Student: How does a nanobody grip a mostly helical surface where acidic side chains and a lysine lie among methionines and other oily groups? Covering the oily parts is favorable, but buried charges need partners. The target is a chemotaxis protein from Burkholderiaceae.

Target sequence: MDTELQAELDACLGAAEKVLDGLPEPLSDGAKVDPAVRARIQWIQRQLSNMTAKLKAMQEDMEAGVSLNEMGFADPQEMLDLLNDMSIQIAQLKAMSLALGRSLGHGL

Starting nanobody: EVQLLESGGGEVQPGGSLRLSCAASGFNISRPDMSWYRQAPGKQREWVSTINFNGNIHYAESVKGRFTISRDNAKNTLYLQMSSLRAEDTAVYYCAKHFLESEGNDDDKYTYWGQGTLVTVKP

Structure prediction before any mutation:
């Protein structure tokens, strides 16, 4: 159970970090980006940064031997369900970032 | 077992102050995001304030400057200090624990609610 939880947590964190690292640089360029597109990229970055911080905090707790109940989970299944839901959200954010990247690449 | 028990509600005159407490058990209060919500009779539940797991604090515009959220990790207790109370602050106040969303939306299936404590601001 803890091995499965650790594996799911590590996968979820890795996915979030990968999407975050692949985001278009929101202010690096210039100038001629639609403000709505810039704001949406910045919003995605904030969501992923917050999720990454939460996942890293959970990872640190597990490595330190903090119990699931102290972490606020009723049982291991609740934590697995949360991690699955976060992975779905990360996939949705990834899809949004790819759509925005295509928009930017079209002569932005 | 996650449990949240609010207390400190009561009757107060306009301009008065109250401090609400939410005693948490079954988890460490510093780990999840912790929030206060309120529900006036006949109205939808309204977000009041959140303290995030990393310590960042947010308030609804209607209470900003009058309410202060805090927590005492040693007592495993969340607080809401209310001052300059108005008639429109009359509501049942709820403590909430959540992981996925800290503001404005209560349809997160990982949100746990207390039973509430009534605050009445008299004319």
């Amino acid at each position: 159970m803890d091995t499965e939880l650790q594996a799911e947590l590590d996968a979820c964190l890795g996915a979030a970090e990968k999407v975050l690292d692949g985001l278009p640089e929101p202010l690096s360029d210039g100038a001629k980006v639609d403000p709505a597109v810039r704001a949406r990229i910045q919003w995605i970055q904030r969501q992923l940064s917050n999720m990454t911080a939460k996942l890293k905090a959970m990872q640190e707790d597990m490595e330190a031997g903090v119990s699931l109940n102290e972490m606020g989970f009723a049982d291991p299944q609740e934590m697995l369900d949360l991690l699955n839901d976060m992975s779905i959200q990360i996939a949705q954010l990834k899809a949004m970032s790819l759509a925005l990247g295509r928009s930017l690449g079209h002569g932005l | 077992e996650v449990q949240l028990l609010e207390s400190g509600g009561g009757e107060v005159q306009p301009g008065g102050s109250l401090r609400l407490s939410c005693a948490a058990s079954g988890f460490n209060i510093s780990r999840p995001d912790m929030s206060w919500y309120r529900q006036a009779p006949g109205k939808q539940r309204e977000w009041v304030s959140t303290i995030n797991f990393n310590g960042n604090i947010h308030y609804a515009e209607s209470v900003k400057g009058r309410f202060t959220i805090s927590r005492d990790n040693a007592k495993n207790t969340l607080y809401l200090q209310m001052s300059s109370l108005r008639a429109e602050d009359t509501a049942v106040y709820y403590c909430a624990k959540h992981f996925l969303e800290s503001e404005g939306n209560d349809d997160d299936k990982y949100t746990y609610w207390g039973q509430g404590t009534l605050v009445t601001v008299k004319p």

Tutor: Every structure and binding outcome here is a computational prediction, not a measurement. Numbering runs sequentially along each chain, without an antibody scheme, and mutations are always in the binder.

In the starting model, the binder's CDR1 pairs R31 with target D61 and D33 with target K54. F53 in CDR2 rests against target A53 and K54. From CDR3, F99 and Y110 both reach target L82, while K109 pairs with target D85. We call the best design so far the parent sequence.

Student: I need a binder at least as good as the parent sequence. Does Y110M/Y112E clear that bar?

Tutor: No, it is predicted to fall short. In CDR3, Y110 hydrogen-bonds to target D85 and the backbone of D81 and L82, and Y112 to target E78. The variant has no reliable pose, but methionine lacks the hydroxyl, and glutamate may be repelled by this acidic helix.

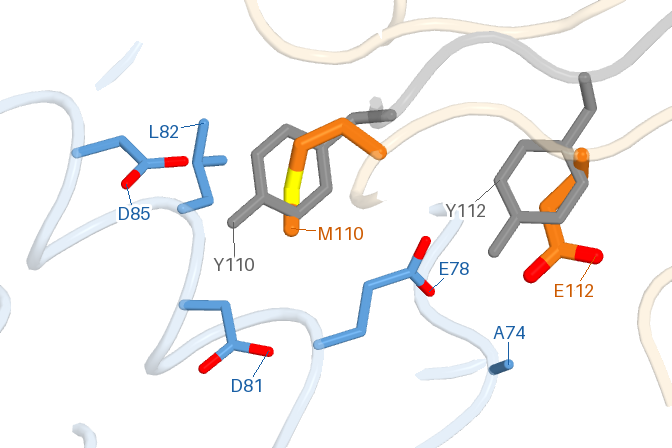
Y110M/Y112E beside target A74, E78, D81, L82 and D85, with old side chains gray, new ones orange and target residues blue. In every panel, a dashed line is a polar contact in that particular model; the description keeps to bonds found in a majority of the models.

Student: What affinity change is expected for R31Y/Y110F?

Tutor: A predicted decrease. Tyrosine cannot replace R31's salt bridge to target D61, and phenylalanine keeps Y110's ring without its hydrogen-bonding hydroxyl. Either loss could matter, and the new contacts are uncertain.

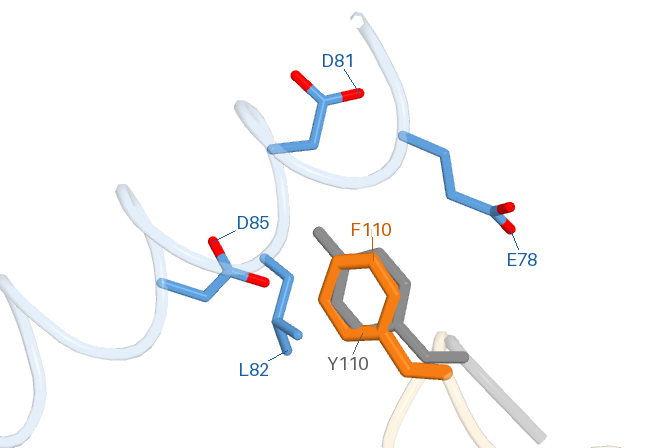
Y110F beside target E78, D81, L82 and D85.

Student: Does F53V/Y112R damage binding?

Tutor: It doesn't; predicted binding is stable. V53 still touches target K54, though not A53, and R112 turns the hydrogen bond with target E78 into a salt bridge. Elsewhere, F99 gains target M58 while F27 and K97 lose packing against target G72. These changes may offset one another, and the parent sequence stays.

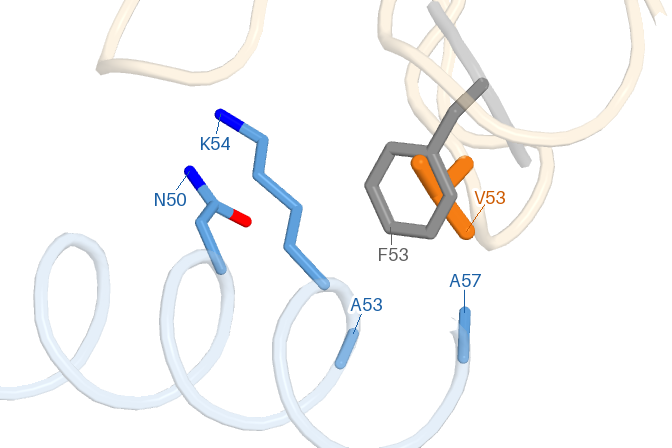
F53V beside target N50, A53, K54 and A57.

Student: Should I consider R31V/F53E a downgrade?

Tutor: Yes, a predicted downgrade, with no dependable pose. Valine gives up the charge that pairs with target D61, while glutamate puts a carboxylate where a ring covers target A53 and K54. The nearby lysine apparently doesn't compensate.

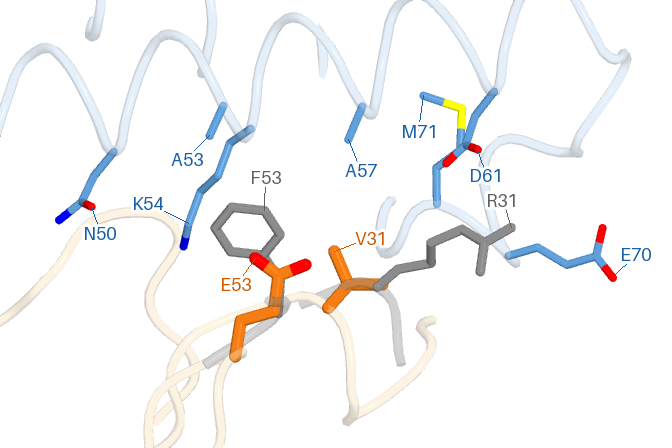
R31V/F53E with target N50, A53, K54, A57, D61, E70 and M71.

Student: What is the expected outcome of F53L/F99V?

Tutor: Probably diminished binding, according to the model. The parent's F99 lies against target G72, F73 and L82. Both replacements remain hydrophobic, but valine may be too short to span that patch. Their placement is unresolved.

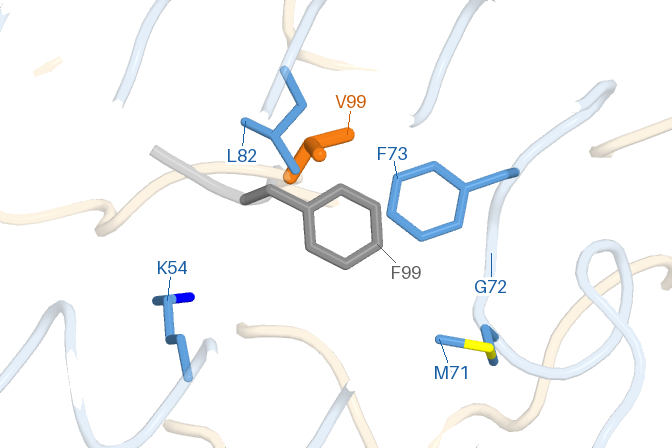
F99V among target K54, M71, G72, F73 and L82.

Student: Does R31I/Y110N at least match the parent sequence?

Tutor: No, its computed binding is weaker, and its pose uncertain. Isoleucine cannot pair with target D61. Asparagine can hydrogen-bond, but probably cannot reproduce the way Y110's ring lies along the target helix from E78 to D85.

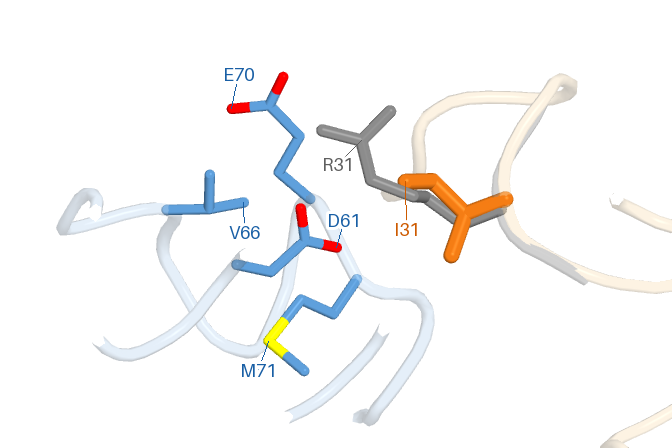
R31I laid onto the parent's pose, near target D61, V66, E70 and M71.

Student: How should affinity change with F53D/Y110Q?

Tutor: It is expected to decrease. Two rings that cover target helices become smaller polar groups. Lost packing is a plausible reason, although there is no trustworthy structure to confirm it.

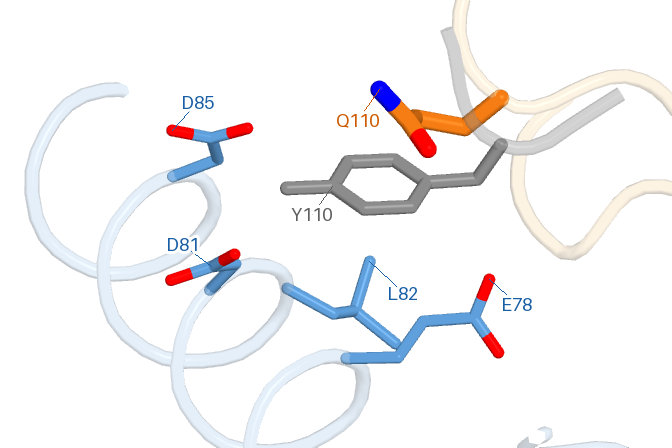
Y110Q laid onto the parent's pose, near target E78, D81, L82 and D85.

Student: Does N28S/E103D harm binding?

Tutor: No, modelled binding holds steady. In CDR1, S28 still touches target E70, but loses the side-chain hydrogen bond and shifts its backbone bond to target N69. K97 gains a salt bridge to target E78, while CDR3 position 103 has no lasting contact either way. Neither mutation is carried forward.

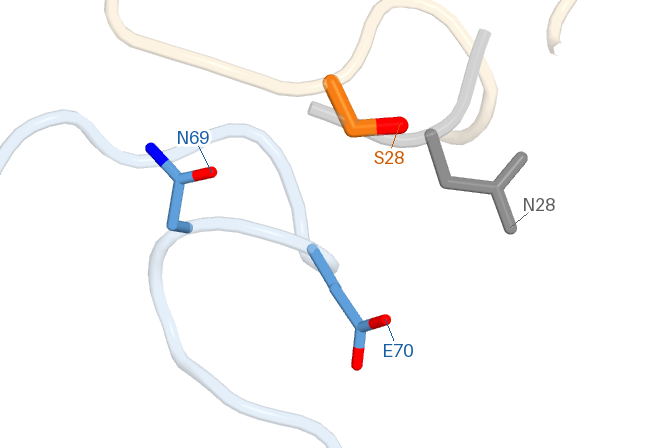
N28S beside target N69 and E70.

Student: Is G26I/F27Q a step down?

Tutor: Yes, a predicted step down. In CDR1, G26 only grazes target N69 and E70, and F27 rests on target G72. The variant cannot be placed with confidence; branched isoleucine may restrict the loop, and glutamine removes an aromatic surface.

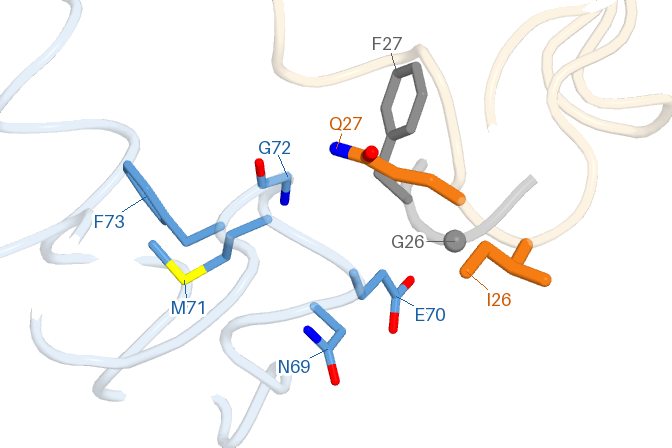
G26I/F27Q laid onto the parent's pose, near target N69 through F73.

Student: What should I expect from D33F/F99P?

Tutor: Weaker predicted binding, without a settled pose. D33F removes the charge that pairs with target K54. F99's backbone hydrogen-bonds to the same lysine, and proline could distort that backbone as well as removing the ring.

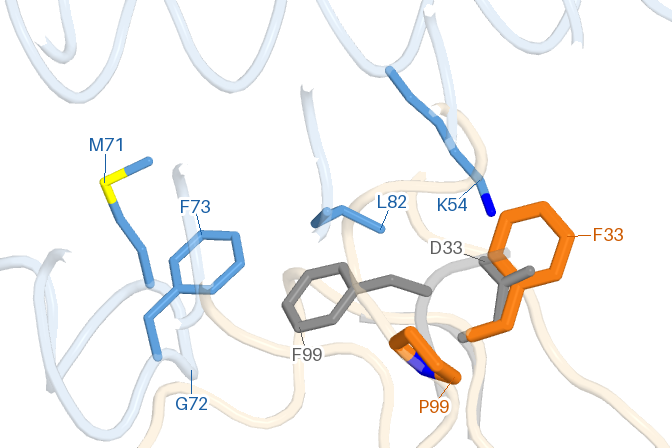
D33F/F99P laid onto the parent's pose, near target K54, M71, G72, F73 and L82.

Student: Is G26S/F27H as good as the parent sequence?

Tutor: No, it falls short in the prediction. Serine is small and histidine aromatic, yet no convincing arrangement emerges against the target loop around G72. Glycine's flexibility or phenylalanine's hydrophobicity may matter, but the pair doesn't separate them.

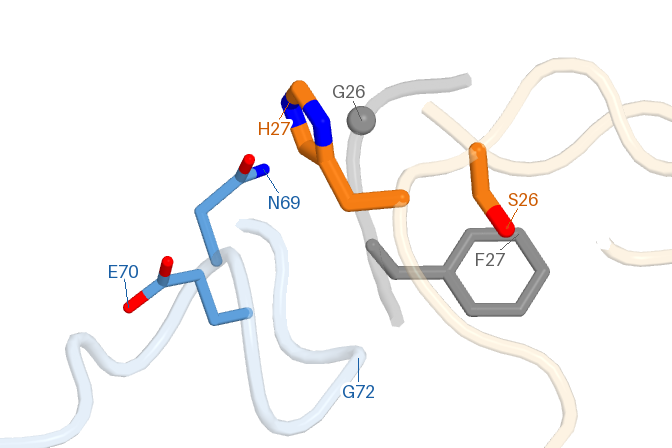
G26S/F27H beside target N69, E70 and G72.

Student: What is the expected affinity change for F53W/Y110W?

Tutor: None to speak of in the model. W53 covers target A53 and K54 and reaches A57. W110 loses target E78 and the backbone hydrogen bonds, but still lies on target D81, L82 and D85 and hydrogen-bonds to D85. A large ring with a donor seems to serve here. The parent sequence is retained.

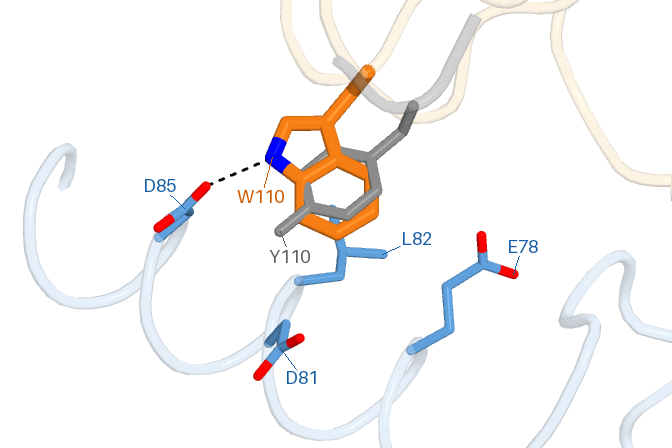
Y110W beside target E78, D81, L82 and D85.

Student: Does N28S/P32N damage binding?

Tutor: It doesn't; predicted binding improves greatly, and this becomes the parent sequence. In CDR1, P32 has no stable contact, whereas N32 hydrogen-bonds to the backbone of target M71. S28 keeps the backbone bond to target E70. R31 adds packing against target V66 and E70 and a salt bridge to E70, though F27 and L100 lose some packing.

An amide suits exposed loop backbone, and replacing proline may let CDR1 settle differently. N28S makes little difference alongside E103D, but P32N never appears alone, so the gain belongs to the pair.

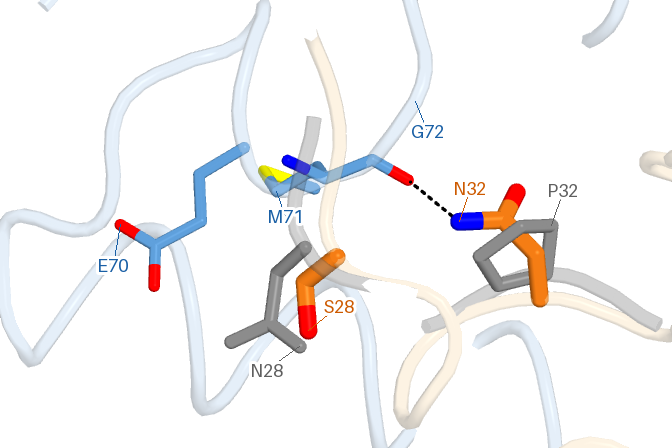
N28S/P32N beside target E70, M71 and G72.

Student: Is F27Q/K97S a downgrade from this new parent sequence?

Tutor: Yes, a large predicted downgrade. F27 now only brushes the target, but K97 in CDR3 lies against target G72 and hydrogen-bonds to its backbone. Serine is probably too short to do that, though the variant's pose is unresolved.

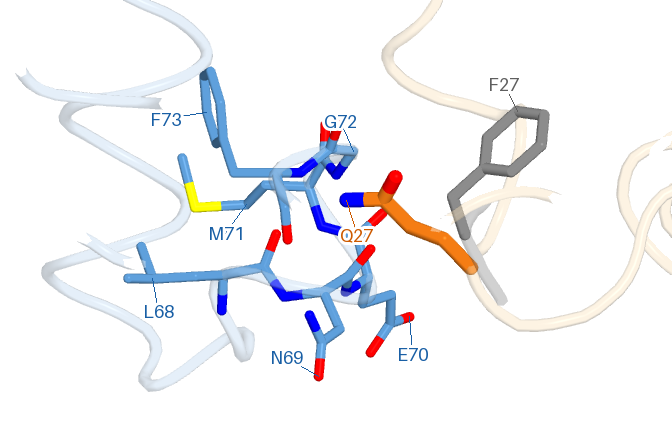
F27Q laid onto the parent's pose, near target L68 through F73.

Student: What outcome is likely for R31Y/E101R?

Tutor: Sharply diminished binding is predicted, with no reliable pose. R31 now forms salt bridges with both target D61 and E70, which tyrosine cannot do. E101 in CDR3 has no steady contact, and adding positive charge there evidently doesn't rescue the pair.

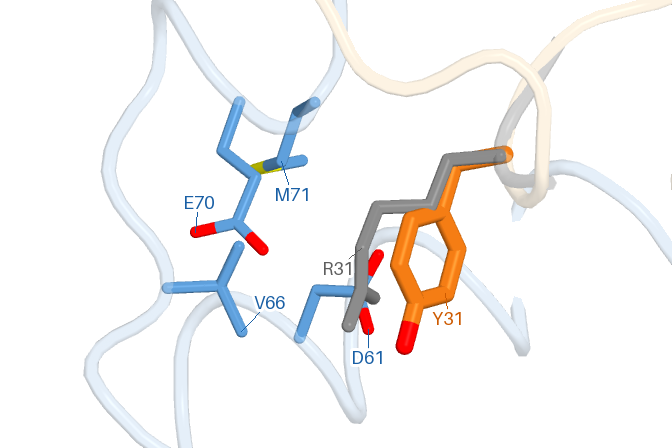
R31Y laid onto the parent's pose, near target D61, V66, E70 and M71.

Student: Does R31A/F53D measure up to the parent sequence?

Tutor: No, it is predicted to fall far short. Alanine lacks arginine's reach and charge, and aspartate seems a poor cover for target A53 and A57, which F53 now touches. The new contacts cannot be assigned.

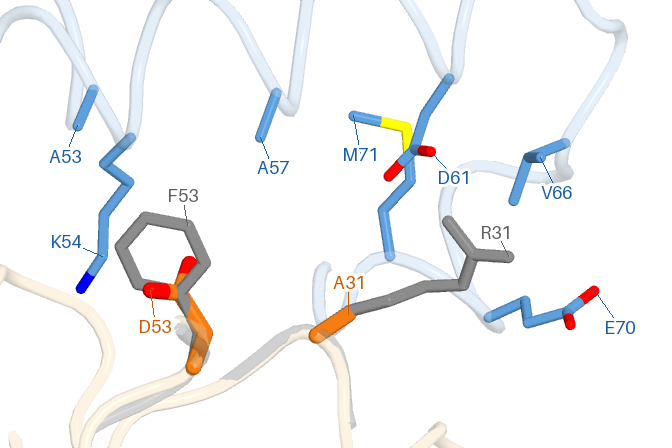
R31A/F53D laid onto the parent's pose, near target A53, K54, A57, D61, V66, E70 and M71.

Student: Which way is affinity expected to move with F27Q/S28G?

Tutor: Down, in the model. Q27 rests against target G72, while G28 loses the packing against target E70 and moves its backbone bond to target N69. Glycine may loosen the loop. The drop is milder than with F27Q/K97S, which hints at a role for K97 without isolating it.

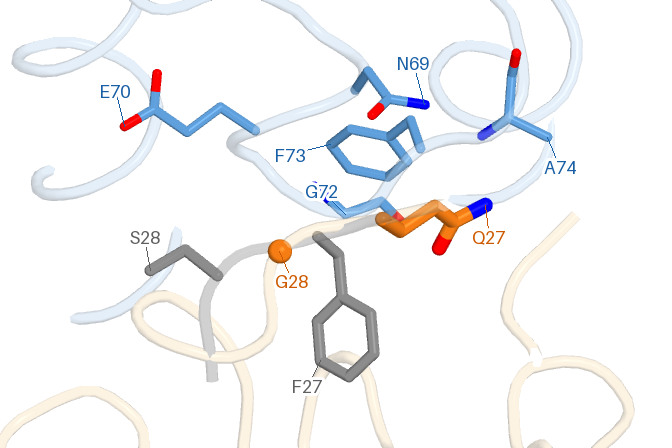
F27Q/S28G beside target N69, E70, G72, F73 and A74.

Student: Would F53Y/F99E count as a downgrade?

Tutor: Yes, a severe one by prediction. Tyrosine only adds a hydroxyl, but glutamate puts a charge where F99 meets target F73, L82 and acidic E78. Burial and repulsion could both be costly, though no firm pose is available to check.

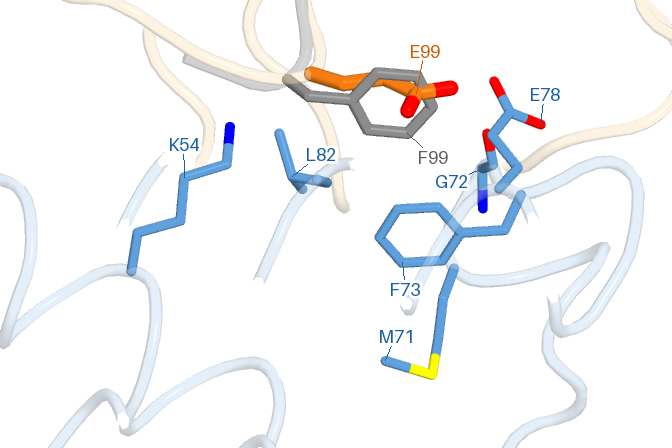
F99E among target K54, M71, G72, F73, E78 and L82.

Student: What is the expected outcome of N52T/E101F?

Tutor: Probably improved binding, the model says, and both mutations are kept. Neither position 52 in CDR2 nor 101 in CDR3 touches the target steadily, before or after, so their own contacts don't explain it. F99 leaves target G72 and gains packing against target K54, M58 and M86, suggesting an indirect effect on how CDR3 sits.

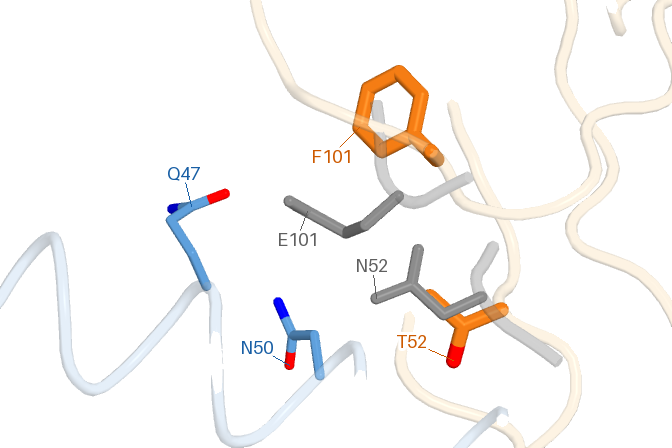
N52T/E101F with target Q47 and N50.

Student: Which design ranks best overall?

Tutor: The one carrying N28S/P32N/N52T/E101F. Its modelled interface is confident, and its predicted binding is far better than the start's.

Final sequence: EVQLLESGGGEVQPGGSLRLSCAASGFSISRNDMSWYRQAPGKQREWVSTITFNGNIHYAESVKGRFTISRDNAKNTLYLQMSSLRAEDTAVYYCAKHFLFSEGNDDDKYTYWGQGTLVTVKP

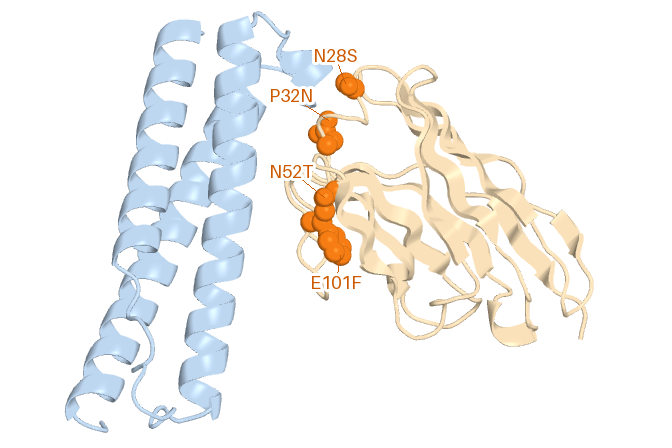
The whole final complex, with the target pale blue, the binder pale orange and side chains that differ from the start as orange spheres.

Student: So what does this target want from a binder?

Tutor: The mutations come in pairs, so preferences at single positions are inferences. Along the target loop, the predictions favor hydrogen bonds to backbone: binder S28 to target E70, N32 to target M71 and K97 to target G72. They also favor a long, positive side chain at binder position 31, facing target D61.

On the helices, they favor binder F99 against the hydrophobic patch of target M58, F73, L82 and M86, with binder L100 against target N50, M51 and K54. Binder position 110 suits a ring that can donate a hydrogen bond, either tyrosine or tryptophan, beside K109's salt bridge to target D85. Position 53 accepts hydrophobic side chains from valine to tryptophan, and position 112 accepts tyrosine or arginine opposite target E78. T52 and F101 are worth keeping together.

The predictions disfavor variants that remove R31's charge, shorten K97, strip the ring from 99 or 110, replace G26 and F27 together, or put acidic side chains at binder positions 53, 99 or 112.